The target is the ethanolamine utilization protein EutQ from Bacillaceae: MSEKKKGVKKMSKALSKDNYTYLSRKPGIQLIRAGSYEKKELNTVLGIPEVKAQILDFPITENKEAITLGLYSMQKATKGFDFKHDFLEIQTVISGKFVLSDDQENNFVAEAGDVVVISPGTTVTFHGESDGEAVYIKHILPEPAFV

The starting antibody Fv, numbered sequentially along each chain, is: VH: QVQLQQSGPGLVKPSGTLSLTCAVSGASVSDSKKLSWVRQSPGRGLEWIGGIGRSGKTFYSPSLKSRVTMSVDQPKNQFSLHLTSVTAADTAVYYCARATHEESYWGQGTLVTVSS VL: DIQLTQSPSSLSVSVGDRVTITCRASQAIEIFLAWYQQKPGKAPKLLLYAASSLASGVPSRFSGSGSGTDFTLTISSLQPEDFATYYCQHYSKNHFFGGGTKVEIK

This is the structural model for those sequences.
């Protein structure tokens, strides 16, 4: 079960090969065009109105070794948030920067071109100083609130 | 409101062990905030001694690492500092603190004098 | 180990003056620098974190700038309650404090 902290959302487990279109179901190249999507506001999901972050999950594979792709952005705000990762996640910074801390007392500024690997069991703080865009891949089914 | 209350002896003999306790009210010691000890002396200013990080892992100042231990007493909602083999150079005001990047709460300070 | 060197070690100033204090790190620390204010007999009080972000309840006359190795704390118009000693701090697995800057009445 996911751990709870202030600003940390408990991950809902999605069951759903019937609810989603998984991009890897059909052969060939699947292209997600820039600008062809609308991200969801994360502050409502977190219950932290001061957070300025947007997120969108794309289902890729539907088995229990699931891969989910996501798009993610933040703008400078007075508050950040914590997120417990019960799964492996890899983030590539596309533009701007992300100010991050982990629960091993490491602090980073990740800039465009940098890659962030988040091991399972890590609580990451996404600080309000962050202002950027990233793509991530996570080893878990999509979060329903982000689809 | 979060408050930190320090306790422990203000006088320690040379070669003895300095032991201080910090009681937390208004929050839990196990709520994954950073807990730390800092000391201050006229000759060296503020010096971080060490802390207990968000995962419960301890981190100690390299210069004090061989003489320092820190622990949490979750039932009493307290955390503690032990510094062994003290000398006059360890005479200082000792502070406990509980912090995130954005806020910090500090104890009232305890003057510990190392003297025979 | 990271060494933080503050300049100047002390200042004599008047109410209303603009005060600038510097902190230099011996190696790059990105933005992970905090500023503390301490009055005699009191614990340090957090003013700024992440080099430039104001802590809760801190007046806007306090500001910070810098990244990498060179950092600055500015008080735009000194008030009577601002006479104190100011410390910079780098925070990560280990923490390091600067030597302090005493701001005293002229």
């Amino acid at each position: 079960m996911s751990e709870k902290k202030k600003g940390v959302k408990k991950m809902s487990k999605a069951l759903s090969k019937d609810n989603y279109t998984y991009l890897s179901r059909k052969p060939g190249i699947q292209l997600i065009r820039a600008g062809s999507y609308e991200k969801k506001e994360l502050n409502t999901v977190l219950g932290i109105p001061e957070v300025k972050a947007q997120i969108l999950d794309f289902p890729i594979t539907e088995n229990k070794e699931a891969i989910t792709l996501g798009l993610y952005s933040m703008q400078k705000a007075t508050k950040g948030f914590d997120f417990k990762h019960d799964f492996l996640e890899i983030q590539t910074v596309i533009s701007g920067k992300f100010v991050l801390s982990d629960d091993q007392e490491n602090n980073f500024v990740a800039e465009a071109g940098d890659v962030v690997v988040i091991s399972p069991g890590t609580t990451v703080t996404f600080h309000g100083e962050s202002d950027g865009e990233a793509v991530y891949i996570k080893h878990i089914l999509p979060e329903p609130a982000f689809v | 409101q979060v408050q930190l209350q320090q306790s422990g002896p203000g006088l320690v003999k040379p070669s003895g062990t300095l032991s201080l306790t910090c009681a937390v009210s208004g929050a839990s010691v196990s709520d994954s905030k950073k807990l730390s000890w800092v000391r201050q002396s006229p000759g060296r200013g503020l010096e971080w001694i060490g802390g207990i990080g968000r995962s419960g892992k301890t981190f100690y100042s390299p210069s004090l690492k061989s003489r320092v231990t820190m622990s949490v007493d979750q039932p009493k909602n307290q955390f503690s500092l032990h510094l062994t083999s003290v000398t006059a150079a360890d005479t200082a005001v000792y502070y406990c603190a509980r912090a995130t990047h954005e806020e910090s709460y500090w104890g009232q300070g305890t003057l510990v004098t190392v003297s025979s | 180990d990271i060494q933080l060197t503050q300049s100047p070690s002390s200042l004599s100033v008047s109410v209303g003056d603009r005060v600038t204090i510097t902190c230099r790190a011996s190696q790059a620390i990105e933005i992970f620098l905090a500023w503390y204010q301490q009055k005699p007999g009191k614990a340090p009080k957090l003013l700024l974190y992440a080099a430039s972000s104001l802590a809760s309840g801190v007046p806007s006359r306090f500001s910070g700038s810098g990244s990498g190795t060179d950092f600055t704390l500015t008080i735009s118009s000194l008030q009577p309650e601002d006479f104190a000693t100011y410390y910079c701090q780098h925070y990560s697995k280990n923490h390091f404090f600067g030597g302090g800057t005493k701001v005293e009445i002229k």

All structures and binding outcomes here are predicted rather than measured.

## Light S92G

Light Ser92, in CDR-L3, only grazes target Glu105 and Asn107. The S92G mutant is predicted to bind about as strongly as the starting design, which remains the running best. Glycine keeps the same marginal contacts, so the hydroxyl probably contributes little.

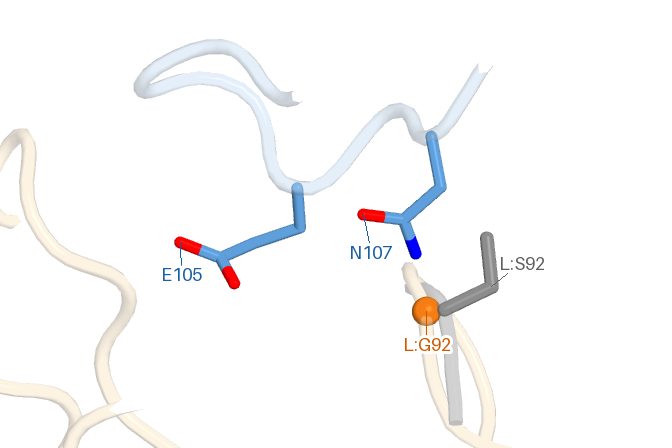
Light S92G beside target Glu105 and Asn107, with the old side chain gray, the new one orange and the target blue. Throughout, dashed lines are the polar contacts of just the one model drawn; the text follows the consensus of the predictions, so the two can differ.

## Heavy F59Y

Heavy Phe59, in CDR-H2, rests against target Gln104 and Glu105. With F59Y, predicted recognition improves, and the mutant becomes the running best. Tyrosine still lies against Glu105 and now hydrogen-bonds to the Gln104 backbone. Its hydroxyl likely suits this polar stretch while the ring preserves the packing.

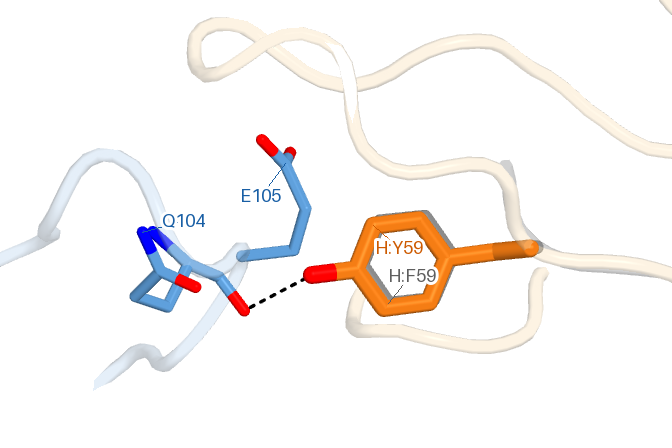
Heavy F59Y with target Gln104 and Glu105.

## Light S92G/N94L

Light Ser92 skims target Glu105 and Asn107, while light Asn94 has no lasting target contact. The binder bearing S92G/N94L outperforms the running best in the prediction, and both mutations are carried forward. Neither gains a contact, although light Glu30 now touches target Phe108. The loop may settle differently, but N94L is not tested alone and the contacts leave the gain largely unexplained.

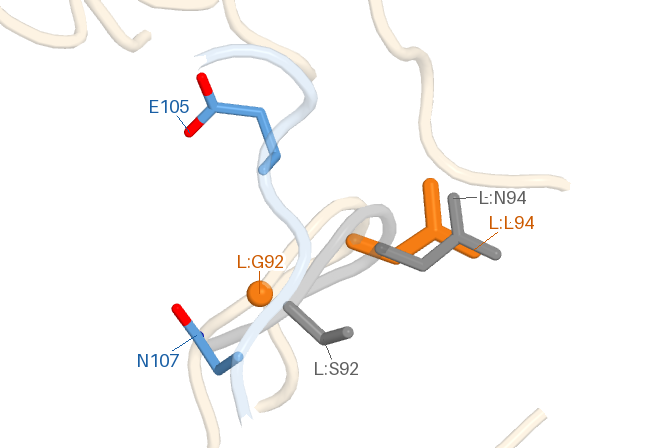
Light S92G/N94L with target Glu105 and Asn107.

## Heavy R54E

Heavy Arg54, in CDR-H2, forms a salt bridge with target Asp82, leans on Asp103, and hydrogen-bonds to Thr125 and, through backbone, Glu105. Predicted affinity decreases after R54E, so the running best stands. Glutamate loses Asp82 and Thr125, and heavy Lys34 loses its salt bridge to target Glu105. New hydrogen bonds elsewhere apparently cannot compensate for a shorter, negative side chain in an acidic patch.

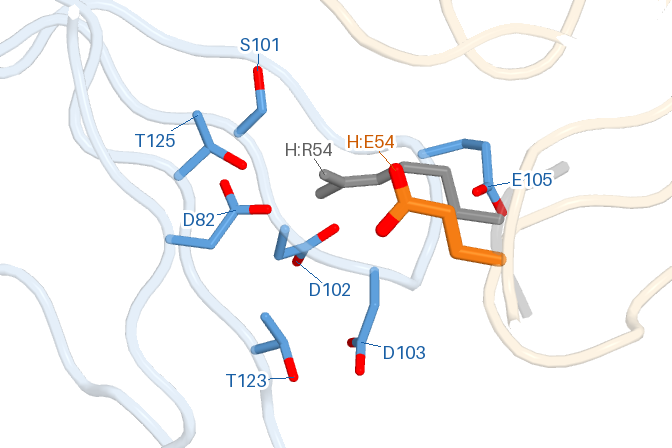
Heavy R54E among target residues including Asp82, Asp103, Glu105 and Thr125.

## Heavy R54K and light A50K

Heavy Arg54 links target Asp82 and Thr125, and light Ala50, in CDR-L2, sits against target Glu129. The R54K/A50K mutant is predicted to be a far looser binder and is dropped. Light Lys50 gains a salt bridge to Glu129 and touches target His127, but heavy Lys54 retains only the backbone hydrogen bond to target Glu105. Positive charge alone seems unable to reproduce arginine's contacts, though either mutation could drive the loss.

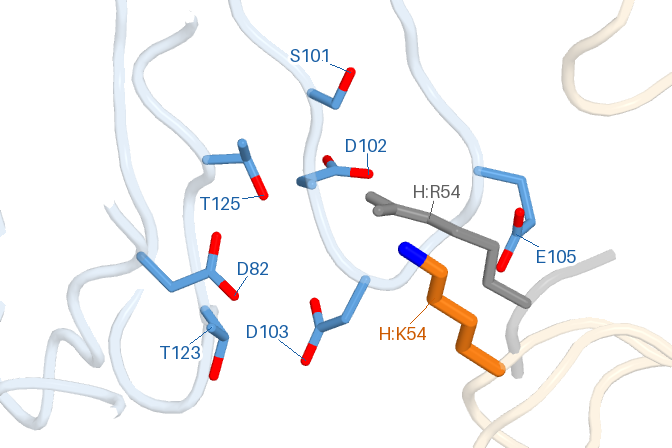
Heavy R54K near target Asp82, Asp103, Glu105 and Thr125.

## Light F32H/K93L

Light Phe32, in CDR-L1, covers target Val99, Asn107, Phe108 and Val109. Light Lys93 lies along target Glu105, pairs backbones with it and hydrogen-bonds to Asn106. For predicted binding, F32H/K93L is a large step backward and is discarded. The complex is too uncertain to read contacts from. A polar ring on a largely hydrophobic patch and a leucine among polar partners are both plausible liabilities.

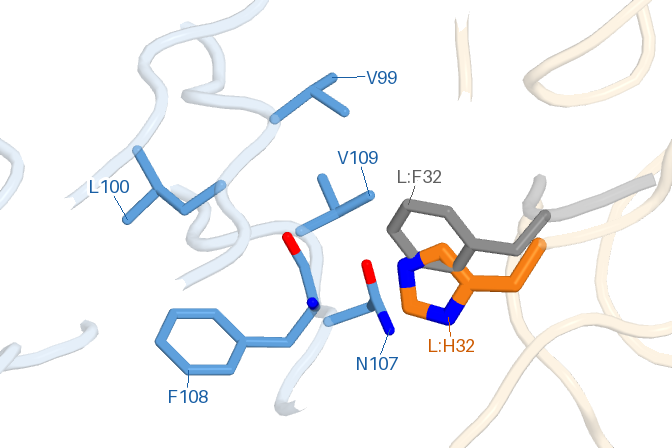
Light F32H with target Val99, Asn107, Phe108 and Val109.

## Heavy Y59P and light G92N

Heavy Tyr59 engages target Gln104 and Glu105, while light Gly92 brushes Glu105 and Asn107. The Y59P/G92N mutant is computed to bind much more weakly than the running best, which is kept. No reliable binding position emerges. Proline removes the ring and hydroxyl and could distort the backbone, but its effect cannot be separated from asparagine's.

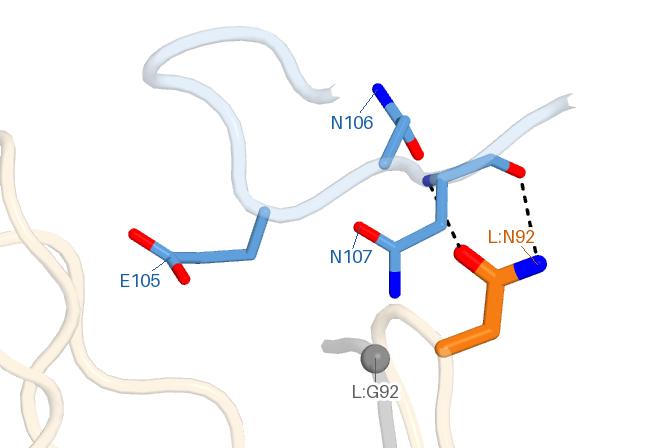
Light G92N with target Glu105, Asn106 and Asn107.

## Light G92D/K93N

Light Gly92 lies just within reach of target Glu105 and Asn107, and light Lys93 holds Glu105 and Asn106. With G92D/K93N, predicted recognition deteriorates, and neither mutation is kept. Light Asp92 hydrogen-bonds to Asn107 and light Asn93 preserves lysine's contacts. However, the heavy Lys34 salt bridge disappears, as do light Glu30's contact with target Phe108 and hydrogen bond to the Val109 backbone. A more negative loop may suit this acidic surface poorly.

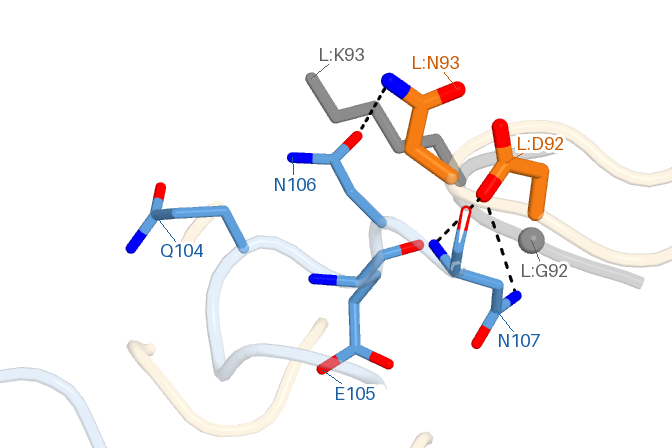
Light G92D/K93N with target Gln104, Glu105, Asn106 and Asn107.

## Light F32Q

Light Phe32 lies across target Val99 and the strand from Asn107 to Val109. The binder bearing F32Q is predicted to fall far short of the running best and is set aside. It cannot be placed on the target with confidence. This single mutation isolates the position, suggesting that a flexible amide cannot replace a flat hydrophobic ring here.

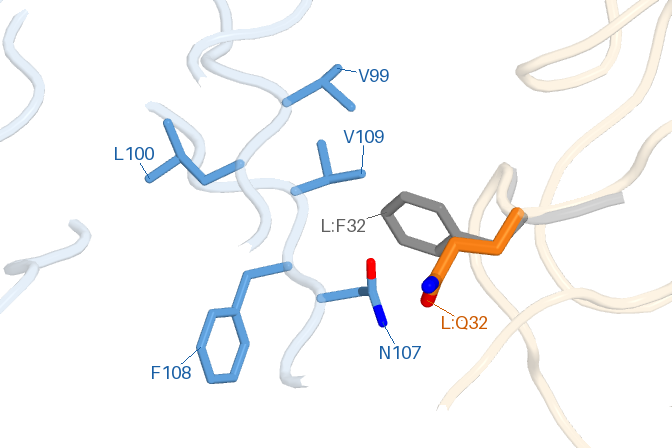
Light F32Q with target Val99, Asn107, Phe108 and Val109.

## Heavy R54H

Heavy Arg54 reaches past target Asp103 to Asp82 and Thr125. Modelled affinity falls with R54H, so arginine stays. Histidine contacts Asp103 and adds a hydrogen bond to target Glu105, but misses Asp82 and Thr125, as glutamate and lysine do. Arginine's long reach and positively charged guanidinium group are probably needed together.

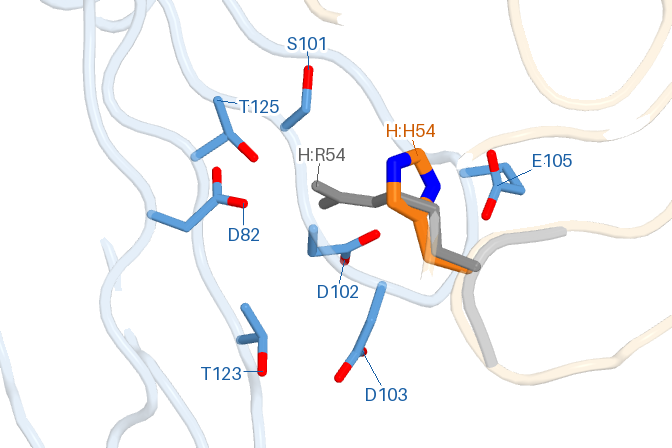
Heavy R54H near target Asp82, Asp103, Glu105 and Thr125.

## Heavy K57Y and light G92Y

Heavy Lys57, in CDR-H2, makes only glancing contact with target Gln104, as light Gly92 does with Glu105 and Asn107. The K57Y/G92Y mutant is expected to be a much looser binder and is not retained. Its placement is unresolved. Either tyrosine might crowd the interface, since sparse contact need not mean spare room.

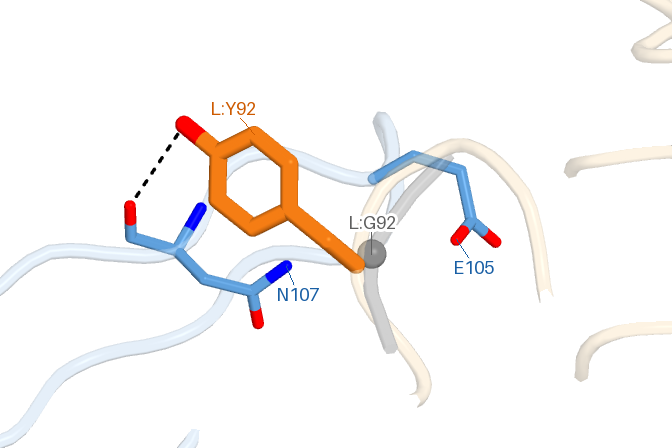
Light G92Y with target Glu105 and Asn107.

## Light Y91T/K93S

Light Tyr91 makes a backbone hydrogen bond with target Asn107, and light Lys93 runs alongside Glu105 and Asn106. In predicted binding, Y91T/K93S is a major setback, leaving the running best in place. There is no dependable model of the complex. Shrinking both side chains may remove support for CDR-L3, whose shape would matter for its backbone bonding.

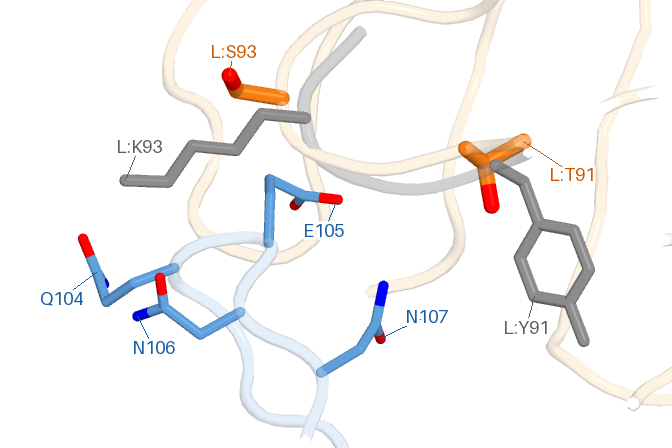
Light Y91T/K93S with target Gln104, Glu105, Asn106 and Asn107.

## Heavy G53L and light Y91F

Heavy Gly53, in CDR-H2, scarcely meets target Glu105, while light Tyr91 bonds to Asn107 through backbone. The G53L/Y91F mutant is predicted to bind far more weakly and is dropped. Its contacts cannot be assigned reliably. Leucine could disturb the loop beside heavy Arg54, though a role for the lost tyrosine hydroxyl cannot be excluded.

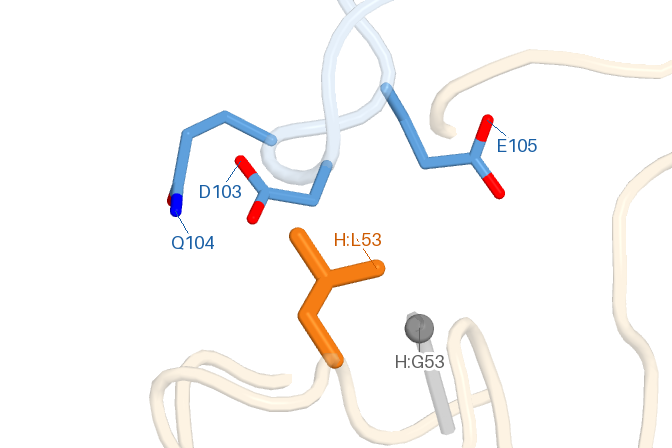
Heavy G53L with target Asp103, Gln104 and Glu105.

## Heavy A99S/T100S

Heavy Ala99 and Thr100, in CDR-H3, have no persistent contact with the target. With A99S/T100S, predicted recognition improves, and the mutant becomes the running best. Neither serine engages the target, so the contacts offer no explanation. An indirect effect on the loop carrying heavy His101 is possible.

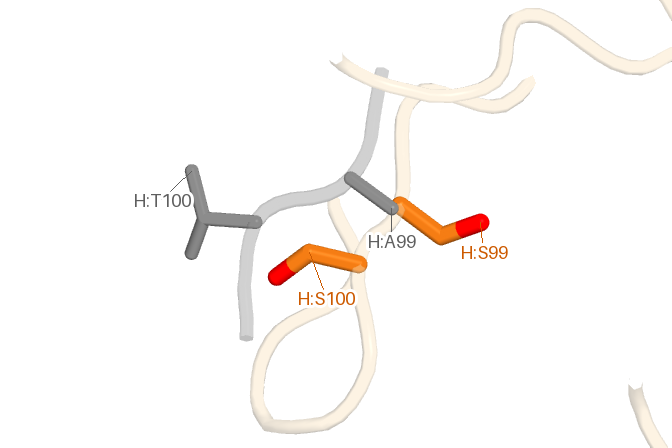
Heavy A99S/T100S, with no target residue close enough to be drawn.

## Light F32W/S53G

Light Phe32 occupies the patch around target Val99 and Phe108, and light Ser53, in CDR-L2, hydrogen-bonds to target Glu129. The binder bearing F32W/S53G underperforms the running best in the prediction and is not kept. Tryptophan retains the patch and reaches target His127, but glycine gives up the hydrogen bond, and light Glu30 loses its Phe108 contact and Val109 backbone bond. Either the larger ring or the missing hydroxyl could be responsible.

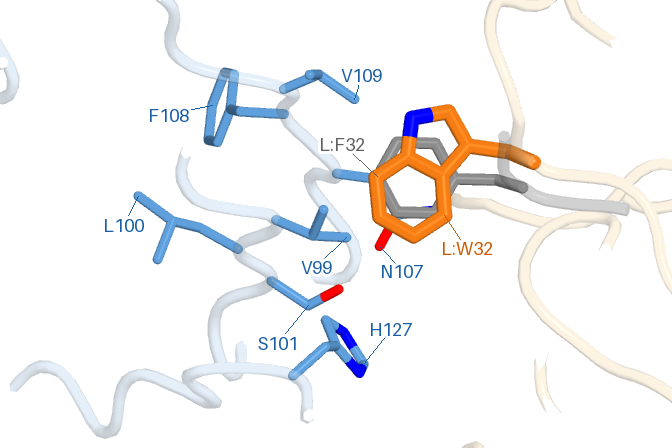
Light F32W, with the old binder laid onto the new pose, near target Val99, Phe108, Val109 and His127.

## What the target favors

The best design carries heavy F59Y/A99S/T100S and light S92G/N94L: VH: QVQLQQSGPGLVKPSGTLSLTCAVSGASVSDSKKLSWVRQSPGRGLEWIGGIGRSGKTYYSPSLKSRVTMSVDQPKNQFSLHLTSVTAADTAVYYCARSSHEESYWGQGTLVTVSS VL: DIQLTQSPSSLSVSVGDRVTITCRASQAIEIFLAWYQQKPGKAPKLLLYAASSLASGVPSRFSGSGSGTDFTLTISSLQPEDFATYYCQHYGKLHFFGGGTKVEIK

It is predicted to bind far better than the start, with moderate confidence in the interface.

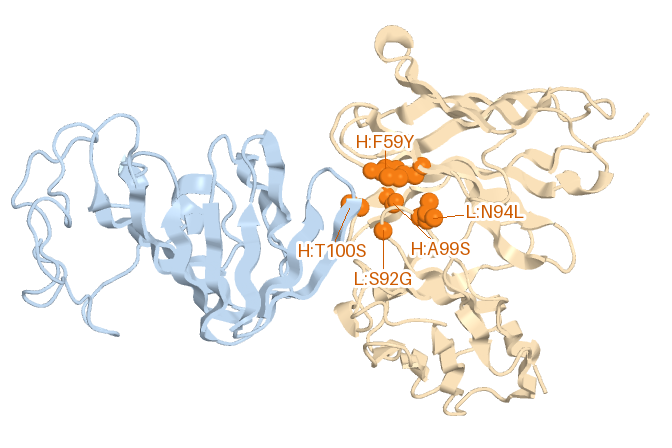
The final complex, with the target pale blue, the binder pale orange and side chains differing from the start as orange spheres.

The predictions favor arginine at heavy 54 to span target Asp82 and Thr125, and tyrosine at heavy 59 to meet Gln104 and Glu105. The target's hydrophobic patch of Val99, Phe108 and Val109 appears to need phenylalanine at light 32, supported by light Ile31 and Glu30. Light Tyr91 and Lys93 anchor CDR-L3 along target Glu105 to Asn107, largely through backbone bonds, while light Ser53 and heavy His101 supply hydrogen bonds to target Glu129. Light Leu94 and the serines at heavy 99 and 100 come from favorable pairs, with no clear contact explanation.

The predictions disfavor replacing heavy Arg54 or putting a polar side chain at light 32. Less certainly, since the evidence comes from paired mutations, they argue against bulk at heavy 53 or light 92 and added negative charge in CDR-L3. A new salt bridge or hydrogen bond is no assurance of a predicted gain when established contacts are lost.